Engineer: The starting design is an antibody Fv against a PTS EIIA type-4 domain-containing protein from Loigolactobacillus.

Target: MNVGIVVVAHTKEMAVGLAKTLQHIAPQLSVTAAGGDSKNNVGTSMARIETAFKANLATELMVFYDFGSARRNIELAAAFGEKNVYIYDAAFTEGACRAATMLQAGKPQQEINQALQKLMIKAQQ

Starting design: VH: QVELVQSGAEVKKPGESLKISCKGSGYISSNDGIGWVRQAPGKGLEWMGIITLSYSVTRYSPSFQGQVTISADKSISTAYLQWSSLKASDTAMYYCARKVQRFGEPLSIYWGQGTLVTVSS VL: DIALTQPASVSGSPGQSITISCTGTSSNIGGYYGVSWYQQHPGKAPKLMIYENSERASGVSNRFSGSKSGNTASLTISGLQAEDEADYYCSSRDGSLDSRVFGGGTKLTVL

Co-folded model of the target and the binder:
Amino acid sequence: MNVGIVVVAHTKEMAVGLAKTLQHIAPQLSVTAAGGDSKNNVGTSMARIETAFKANLATELMVFYDFGSARRNIELAAAFGEKNVYIYDAAFTEGACRAATMLQAGKPQQEINQALQKLMIKAQQ
Amino acid sequence: QVELVQSGAEVKKPGESLKISCKGSGYISSNDGIGWVRQAPGKGLEWMGIITLSYSVTRYSPSFQGQVTISADKSISTAYLQWSSLKASDTAMYYCARKVQRFGEPLSIYWGQGTLVTVSS
Amino acid sequence: DIALTQPASVSGSPGQSITISCTGTSSNIGGYYGVSWYQQHPGKAPKLMIYENSERASGVSNRFSGSKSGNTASLTISGLQAEDEADYYCSSRDGSLDSRVFGGGTKLTVL
Repeated sequence: MNVGIVVVAHTKEMAVGLAKTLQHIAPQLSVTAAGGDSKNNVGTSMARIETAFKANLATELMVFYDFGSARRNIELAAAFGEKNVYIYDAAFTEGACRAATMLQAGKPQQEINQALQKLMIKAQQ
Repeated sequence: QVELVQSGAEVKKPGESLKISCKGSGYISSNDGIGWVRQAPGKGLEWMGIITLSYSVTRYSPSFQGQVTISADKSISTAYLQWSSLKASDTAMYYCARKVQRFGEPLSIYWGQGTLVTVSS
Repeated sequence: DIALTQPASVSGSPGQSITISCTGTSSNIGGYYGVSWYQQHPGKAPKLMIYENSERASGVSNRFSGSKSGNTASLTISGLQAEDEADYYCSSRDGSLDSRVFGGGTKLTVL
């Protein structure tokens, strides 16, 4: 499995909930989640994101996130890691679900990126 | 194209300080880091640590934690490796390296040309 | 002081296939961390050849392939050519050190 999805959110519940939905949509896909800060308060944790990147079985990671303040920790985790990480400034739920659907259908990442263009609501954040 | 240009060779005595540089050019993503790798003469590669240019956040190998300082100046796209007191065992080639990923392409790592540091008493 | 174990040297004739091994532990190669392979010609900086066990880096010939099984990673070079003569290093993250480690290097000679 070459491409997987990671979802990052400011609460653990939000990240896990979306990951469960994505896993239902795409049973063959590696989906991992990181949510909340290190104390499970509202926020993000670079360490949790690194763990989610490592635990994902794929070598190419499509990352979706809820709020723009998550981007710093995602970028740090990507910089310190070894996998190809693609950060999507797309609508969190709809973007991740569209990507999961298309990956399950065997669509190439470039075709998925084209389909996500109209969902890129976080551009310039 | 991405390039990493390192400062020139250094000849130093034990106990002296030194700061060498690695300047990046070309497109640099906010999720890129600059890593440092040491290679003693005739020996293998040793990972020293990494810094993000965007955030100046560092991570060190345990072998080098407290032995060197890795820093950056984002405004000139430059990372630094610094010793407060050199030892003869610091004689080595020092490389900087940067992961570059482009949409739809396999991973690339770009390396600087190396900086030879010679420390002799 | 965790290092990945590689043979010191390996040789082959033009056109042959050769394999370079890299053995680590469950805290690095045997875990979930991807293995990378670097080529270094004398006097030059290293060049990334393989990452994440088997993915070819940008611009790398399909003559180079990587694999991993248990605690051992392998780099295979098929259709060996004179320019493949170089030092080869494996690398992985190590979870117990929270760091990156390299193998000791393998000198490939093309006879």

How does it sit?

Analyst: Binder residues carry H: or L: for the heavy or light chain, target residues have no prefix, and numbering is sequential along each chain. CDR-H2 lies against the helix bearing R72, E75, L76 and F80. CDR-H3 hydrogen-bonds to the backbone of A78, G81 and V85. The light chain touches K54, T59, E60 and K83, and L:R100 forms a salt bridge with E82. These structures and every effect that follows come from computed predictions, not measurements. Each design is compared with the template, the best design so far.

Engineer: Where does H:T52R stand relative to the starting design?

Analyst: Far behind in predicted binding, so the template stays. H:T52 in CDR-H2 rests against L76 and F80. With arginine, the binder cannot be placed reliably, so there are no new contacts to interpret. A long, charged side chain probably does not fit where the small threonine meets these hydrophobic residues.

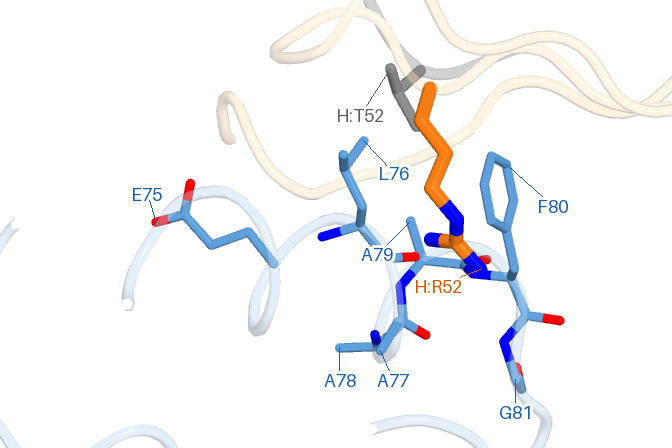
H:T52R laid onto the earlier pose near E75, L76 and F80, with the old side chain gray, the new one orange and target residues blue. These views use one predicted model apiece and draw its polar contacts as dashes; the text counts only contacts that most of the models share.

Engineer: Do H:R59K and L:R93N together leave binding unchanged?

Analyst: Yes, roughly, in the prediction, and neither is kept. H:R59 in CDR-H2 has a salt bridge with E50; lysine loses it, stays against F80 and reaches M46. In CDR-L3, L:R93 only grazes E50, F80 and E82, whereas asparagine lies against F80 and hydrogen-bonds to its backbone. The gains and losses may cancel.

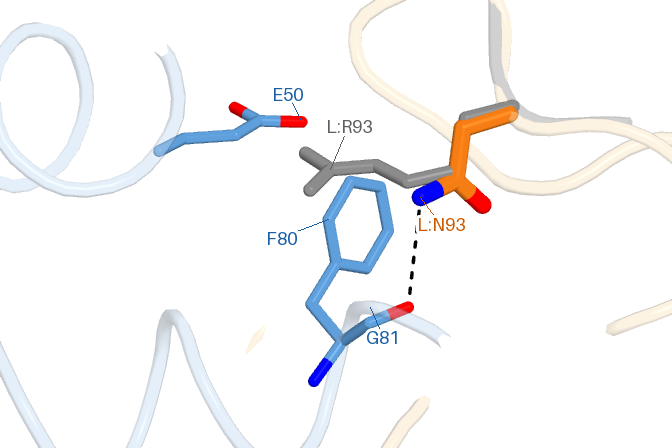
L:R93N near E50, F80 and G81, with the old binder laid onto the new pose.

Engineer: What is the effect of H:S54Y with L:S99A?

Analyst: Positive, as predicted binding goes, and this becomes the template. Neither serine has a steady contact. H:Y54 in CDR-H2 now leans on R71, while L:A99 in CDR-L3 just brushes F80. Nearby, H:T52 and the backbone of H:Y55 gain hydrogen bonds to E75. An aromatic ring suits the flat end of an arginine, but this design alone cannot divide the credit between the mutations.

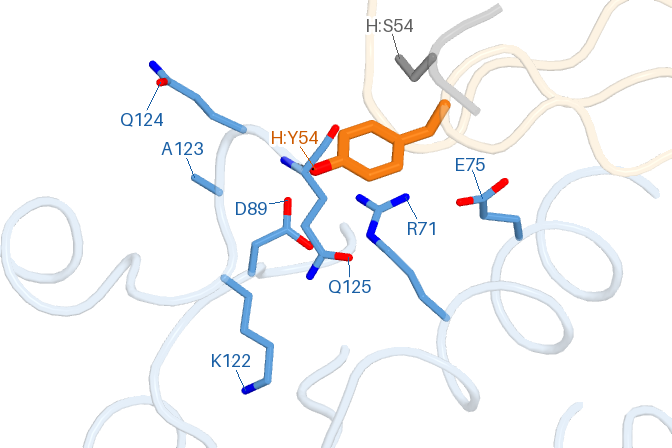
H:S54Y near R71, E75 and D89, with the old binder laid onto the new pose.

Engineer: Is the target bound less tightly after H:S30P and H:Q101N?

Analyst: No, about equally tightly in the prediction, and the template stays. Proline in CDR-H1 removes the hydrogen bond from H:S30 to R71. In CDR-H3, the shorter asparagine still touches N84 but loses the glutamine's contact with V85, including the bond to its backbone. The contacts do not explain why these losses cost so little.

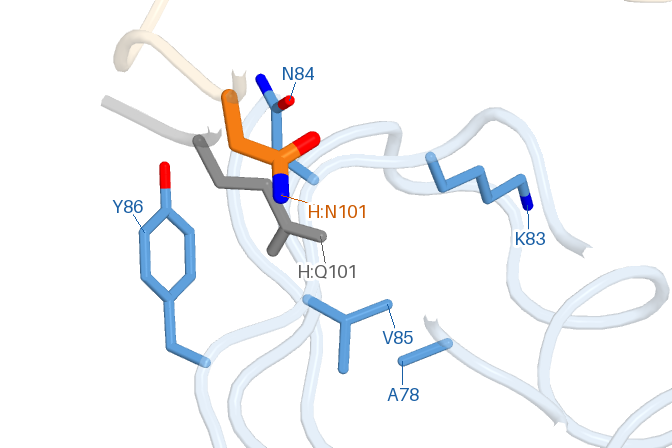
H:Q101N beside N84, V85 and Y86.

Engineer: Is L:Y32D expected to increase affinity?

Analyst: No, little change is expected, and it is not kept. L:Y32 in CDR-L1 lies against K54, which aspartate hardly reaches despite its opposite charge. The backbone of L:G31 gains a hydrogen bond to K54, while L:E52 loses its salt bridge to that lysine, possibly an even trade.

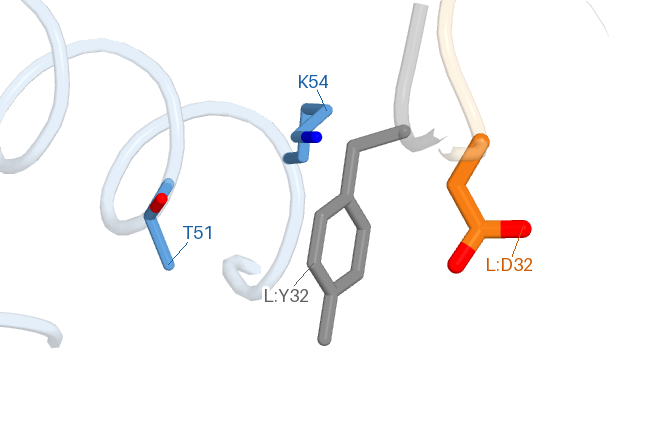
L:Y32D near T51 and K54.

Engineer: Claim: the H:F103P design binds better than the template. Agree or disagree?

Analyst: Disagree; it is predicted to be about equal, so phenylalanine stays. H:F103 in CDR-H3 sits against V3, Y86 and Q109, and its backbone hydrogen-bonds to Y86. Proline only skims E60, Y86 and Q109. The ring seems to contribute less than its contacts suggest.

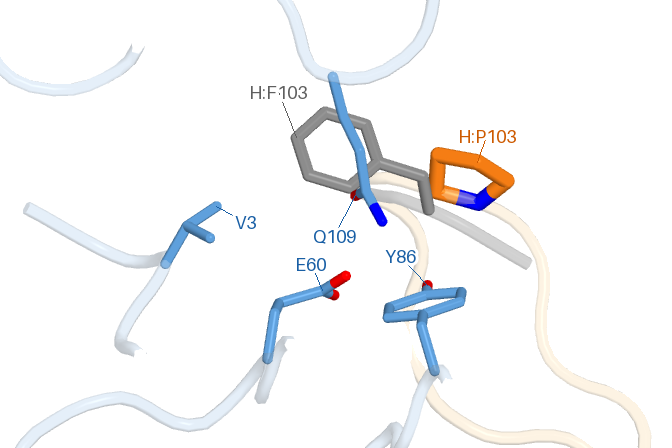
H:F103P among V3, E60, Y86 and Q109.

Engineer: Where does L:Y51I stand against the template?

Analyst: About level in computed binding, and it is not carried forward. This framework position touches E82 with either tyrosine or isoleucine, so that contact apparently needs neither the ring nor the hydroxyl.

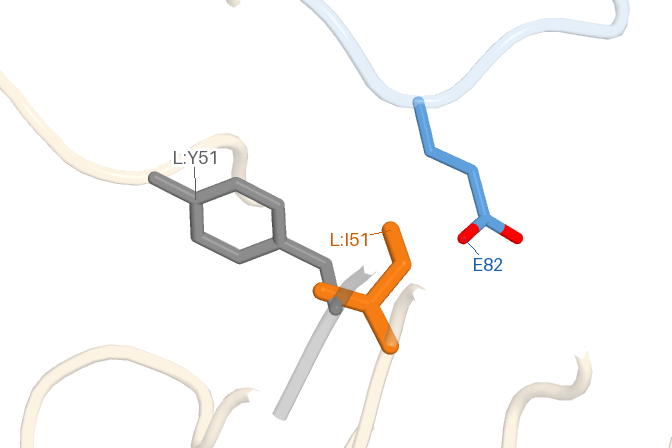
L:Y51I beside E82.

Engineer: Does binding stay the same with H:V57E and L:Y33K?

Analyst: Yes, the prediction is essentially unchanged, and so is the template. Glutamate in CDR-H2 keeps the valine's contacts with R72 and L76 and adds a salt bridge to R72. In CDR-L1, both L:Y33 and its replacement barely reach E50. A new salt bridge may only repay the cost of drawing its charges out of water, though the two mutations are not separated here.

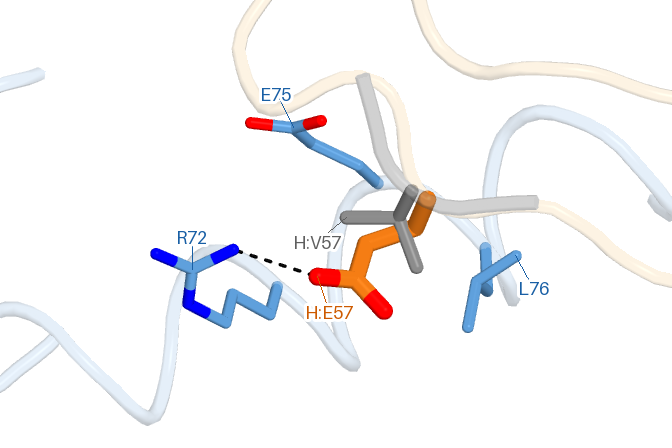
H:V57E beside R72, E75 and L76.

Engineer: What is the effect of H:G33S?

Analyst: Positive for predicted binding, so it joins H:S54Y and L:S99A in the template. H:G33 in CDR-H1 has no stable contact, and serine touches A79 only lightly. However, H:K99 gains a hydrogen bond to the A79 backbone, while H:N31 lets go of V85 and I87. Serine is less flexible than glycine, so it may act indirectly, settling the loops against the helix.

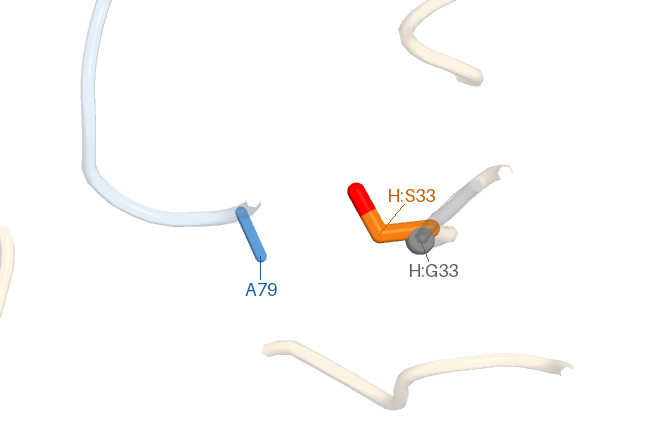
H:G33S beside A79.

Engineer: Does H:Y54E loosen the hold on the target?

Analyst: Yes, the modelled hold is looser, and tyrosine stays. In this template H:Y54 lies against both R71 and E75. Glutamate scarcely meets either, and the bond from H:K99 to A79 disappears. A charge complementary to R71 seems no substitute for the ring's broad surface, especially with the acidic E75 alongside.

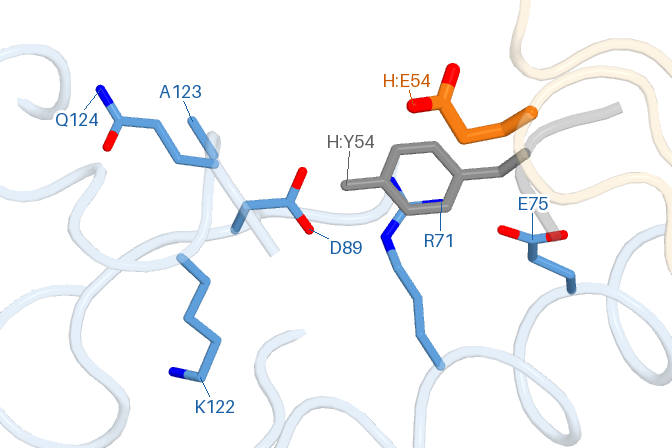
H:Y54E near R71, E75, D89 and K122.

Engineer: Should we expect higher affinity from L:E52H?

Analyst: No, a decrease is expected, so the template stands. L:E52 in CDR-L2 touches E82 and K83, and its backbone hydrogen-bonds to E82, although the two acids sit close together. Histidine removes that like-charge pairing and adds contact with T59, but the hydrogen bond goes and the binder shifts. H:N31 parts from R71, H:W47 from F80 and H:I50 from A79. Those losses probably outweigh any local relief.

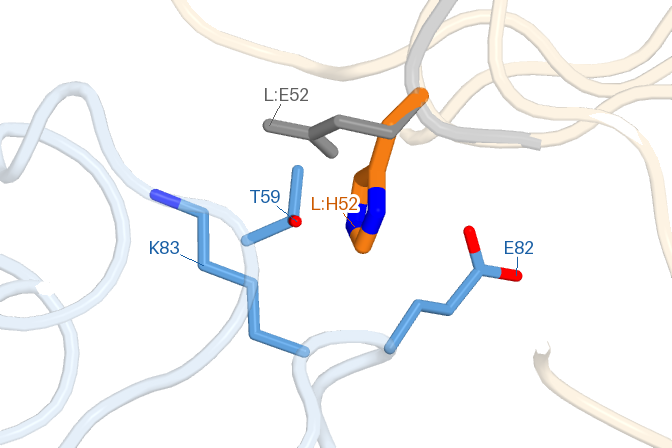
L:E52H near T59, E82 and K83, with the old binder laid onto the new pose.

Engineer: Claim: H:Y54S improves on the template. Agree or disagree?

Analyst: Disagree; it is predicted to bind far worse and is dropped. Serine holds neither R71 nor E75, and the binder shifts, again losing the contacts of H:N31 with R71, H:W47 with F80 and H:I50 with A79. Because L:A99 is still present, this reversal isolates the tyrosine, which appears to help anchor the whole pose.

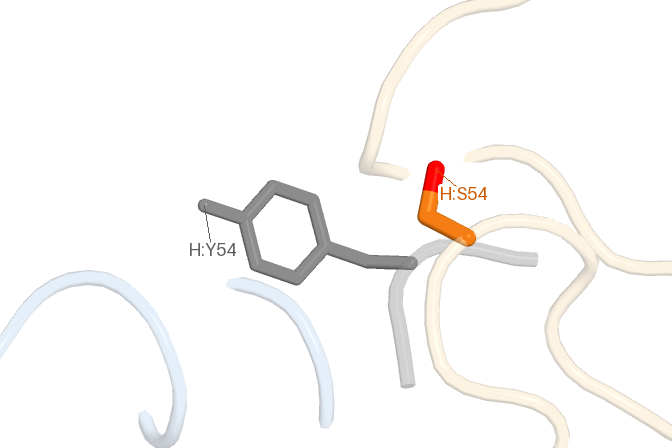
H:Y54S, with the old binder laid onto the new pose and no target residue close enough to draw.

Engineer: And where does H:Y54V rank?

Analyst: Behind the template in predicted binding, so it is not kept. Valine makes no lasting contact where tyrosine meets R71 and E75, and H:N31 loses its bond to R71. Hydrophobic character alone seems insufficient; the short, branched side chain probably lacks the reach.

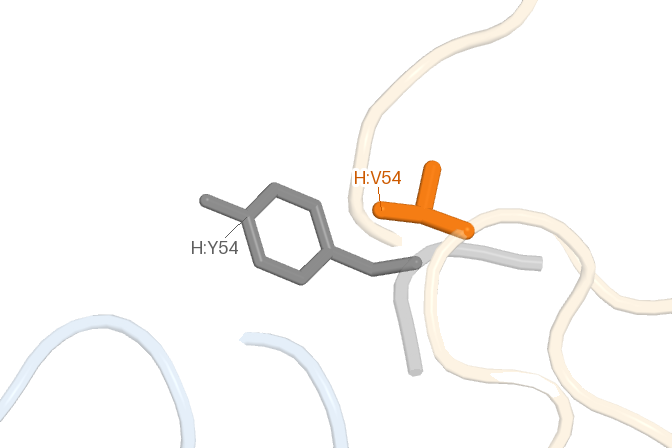
H:Y54V, with the old binder laid onto the new pose and no target residue near enough to show.

Engineer: Do H:Y54R and H:F103L leave binding unchanged?

Analyst: No, predicted binding falls sharply, and neither is kept. Arginine replaces the tyrosine's contacts with a positive charge close to R71. The bonds from H:N31 to R71 and from the H:Y55 backbone to E75 are lost. Leucine keeps Q109 but gives up V3, E60 and Y86. Since proline is tolerated in place of H:F103, the arginine is the likelier cause, though the pair cannot prove it.

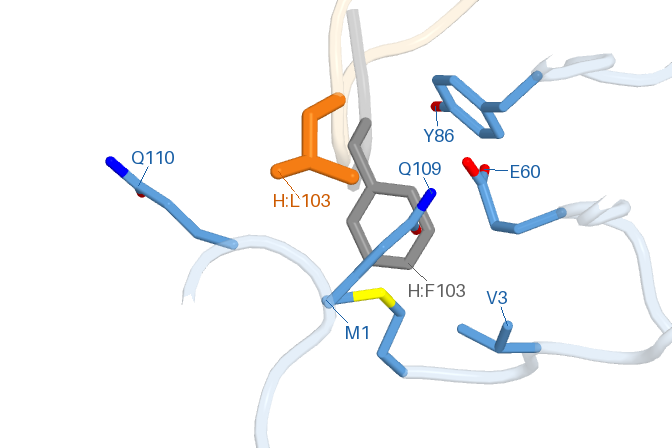
H:F103L among V3, E60, Y86 and Q109.

Engineer: A verdict on the effect of L:Y32G?

Analyst: Positive, by prediction, and it enters the template. The tyrosine's contact with K54 all but vanishes, and the neighbouring L:G31 backbone hydrogen-bonds to that lysine. L:Y32D gains the same bond without benefit, so the bond alone is not the explanation. Glycine may let the loop make it at less cost, but the templates differ and the contacts do not settle this.

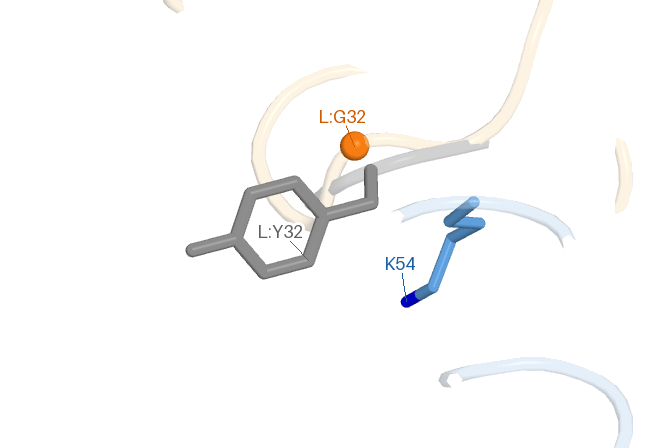
L:Y32G beside K54.

Engineer: On this template, is the target bound less tightly after H:F103P?

Analyst: No, about as tightly in the prediction, and the template stays. Proline keeps contact with Y86 and Q109 but loses V3, and the backbone hydrogen bond moves from Y86 to Q110. L:Y33 also gains a bond to E50. Again the ring appears replaceable.

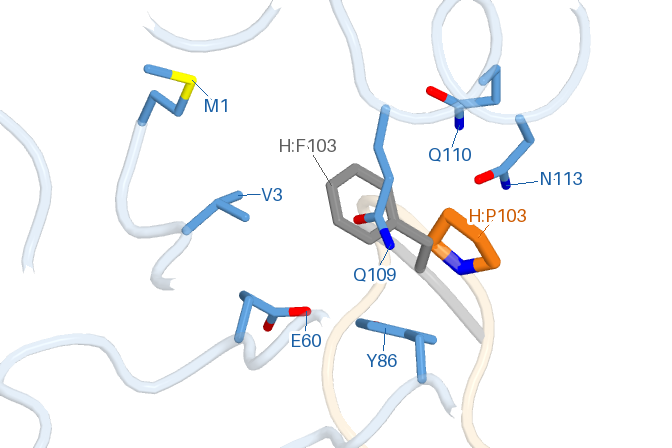
H:F103P near V3, Y86, Q109 and Q110.

Engineer: Which design is best overall?

Analyst: The one carrying H:G33S, H:S54Y, L:Y32G and L:S99A. It is predicted to bind far better than the start, and its interface is modelled with confidence.

Final design: VH: QVELVQSGAEVKKPGESLKISCKGSGYISSNDSIGWVRQAPGKGLEWMGIITLYYSVTRYSPSFQGQVTISADKSISTAYLQWSSLKASDTAMYYCARKVQRFGEPLSIYWGQGTLVTVSS VL: DIALTQPASVSGSPGQSITISCTGTSSNIGGGYGVSWYQQHPGKAPKLMIYENSERASGVSNRFSGSKSGNTASLTISGLQAEDEADYYCSSRDGSLDARVFGGGTKLTVL

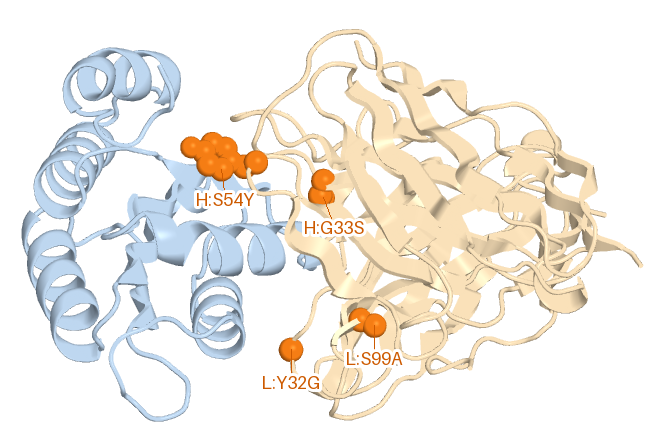
The whole final complex, with the target pale blue, the binder pale orange and side chains that differ from the start as orange spheres.

Engineer: So what does this target want from a binder?

Analyst: The predictions favor a close fit along the helix from R71 to F80. The clearest preference is tyrosine at H:54, spanning R71 and E75. The small H:T52 bonds to E75, H:Y55 lies alongside, and H:W47 and H:I50 give F80 hydrophobic partners. Serine is favored over glycine at H:33, and glycine over tyrosine at L:32.

Around that core, H:K99 bonds to the backbone at the helix end, CDR-H3 follows the strand from N84 to Y86, and L:S36, L:E52 and L:R100 hold E82. There is some latitude at H:103 and L:51.

The predictions argue against arginine at H:52, short or charged side chains at H:54, and histidine at L:52. They also give little reason to add a charge merely because an opposite one is nearby, since shape and a preserved pose appear to matter more here.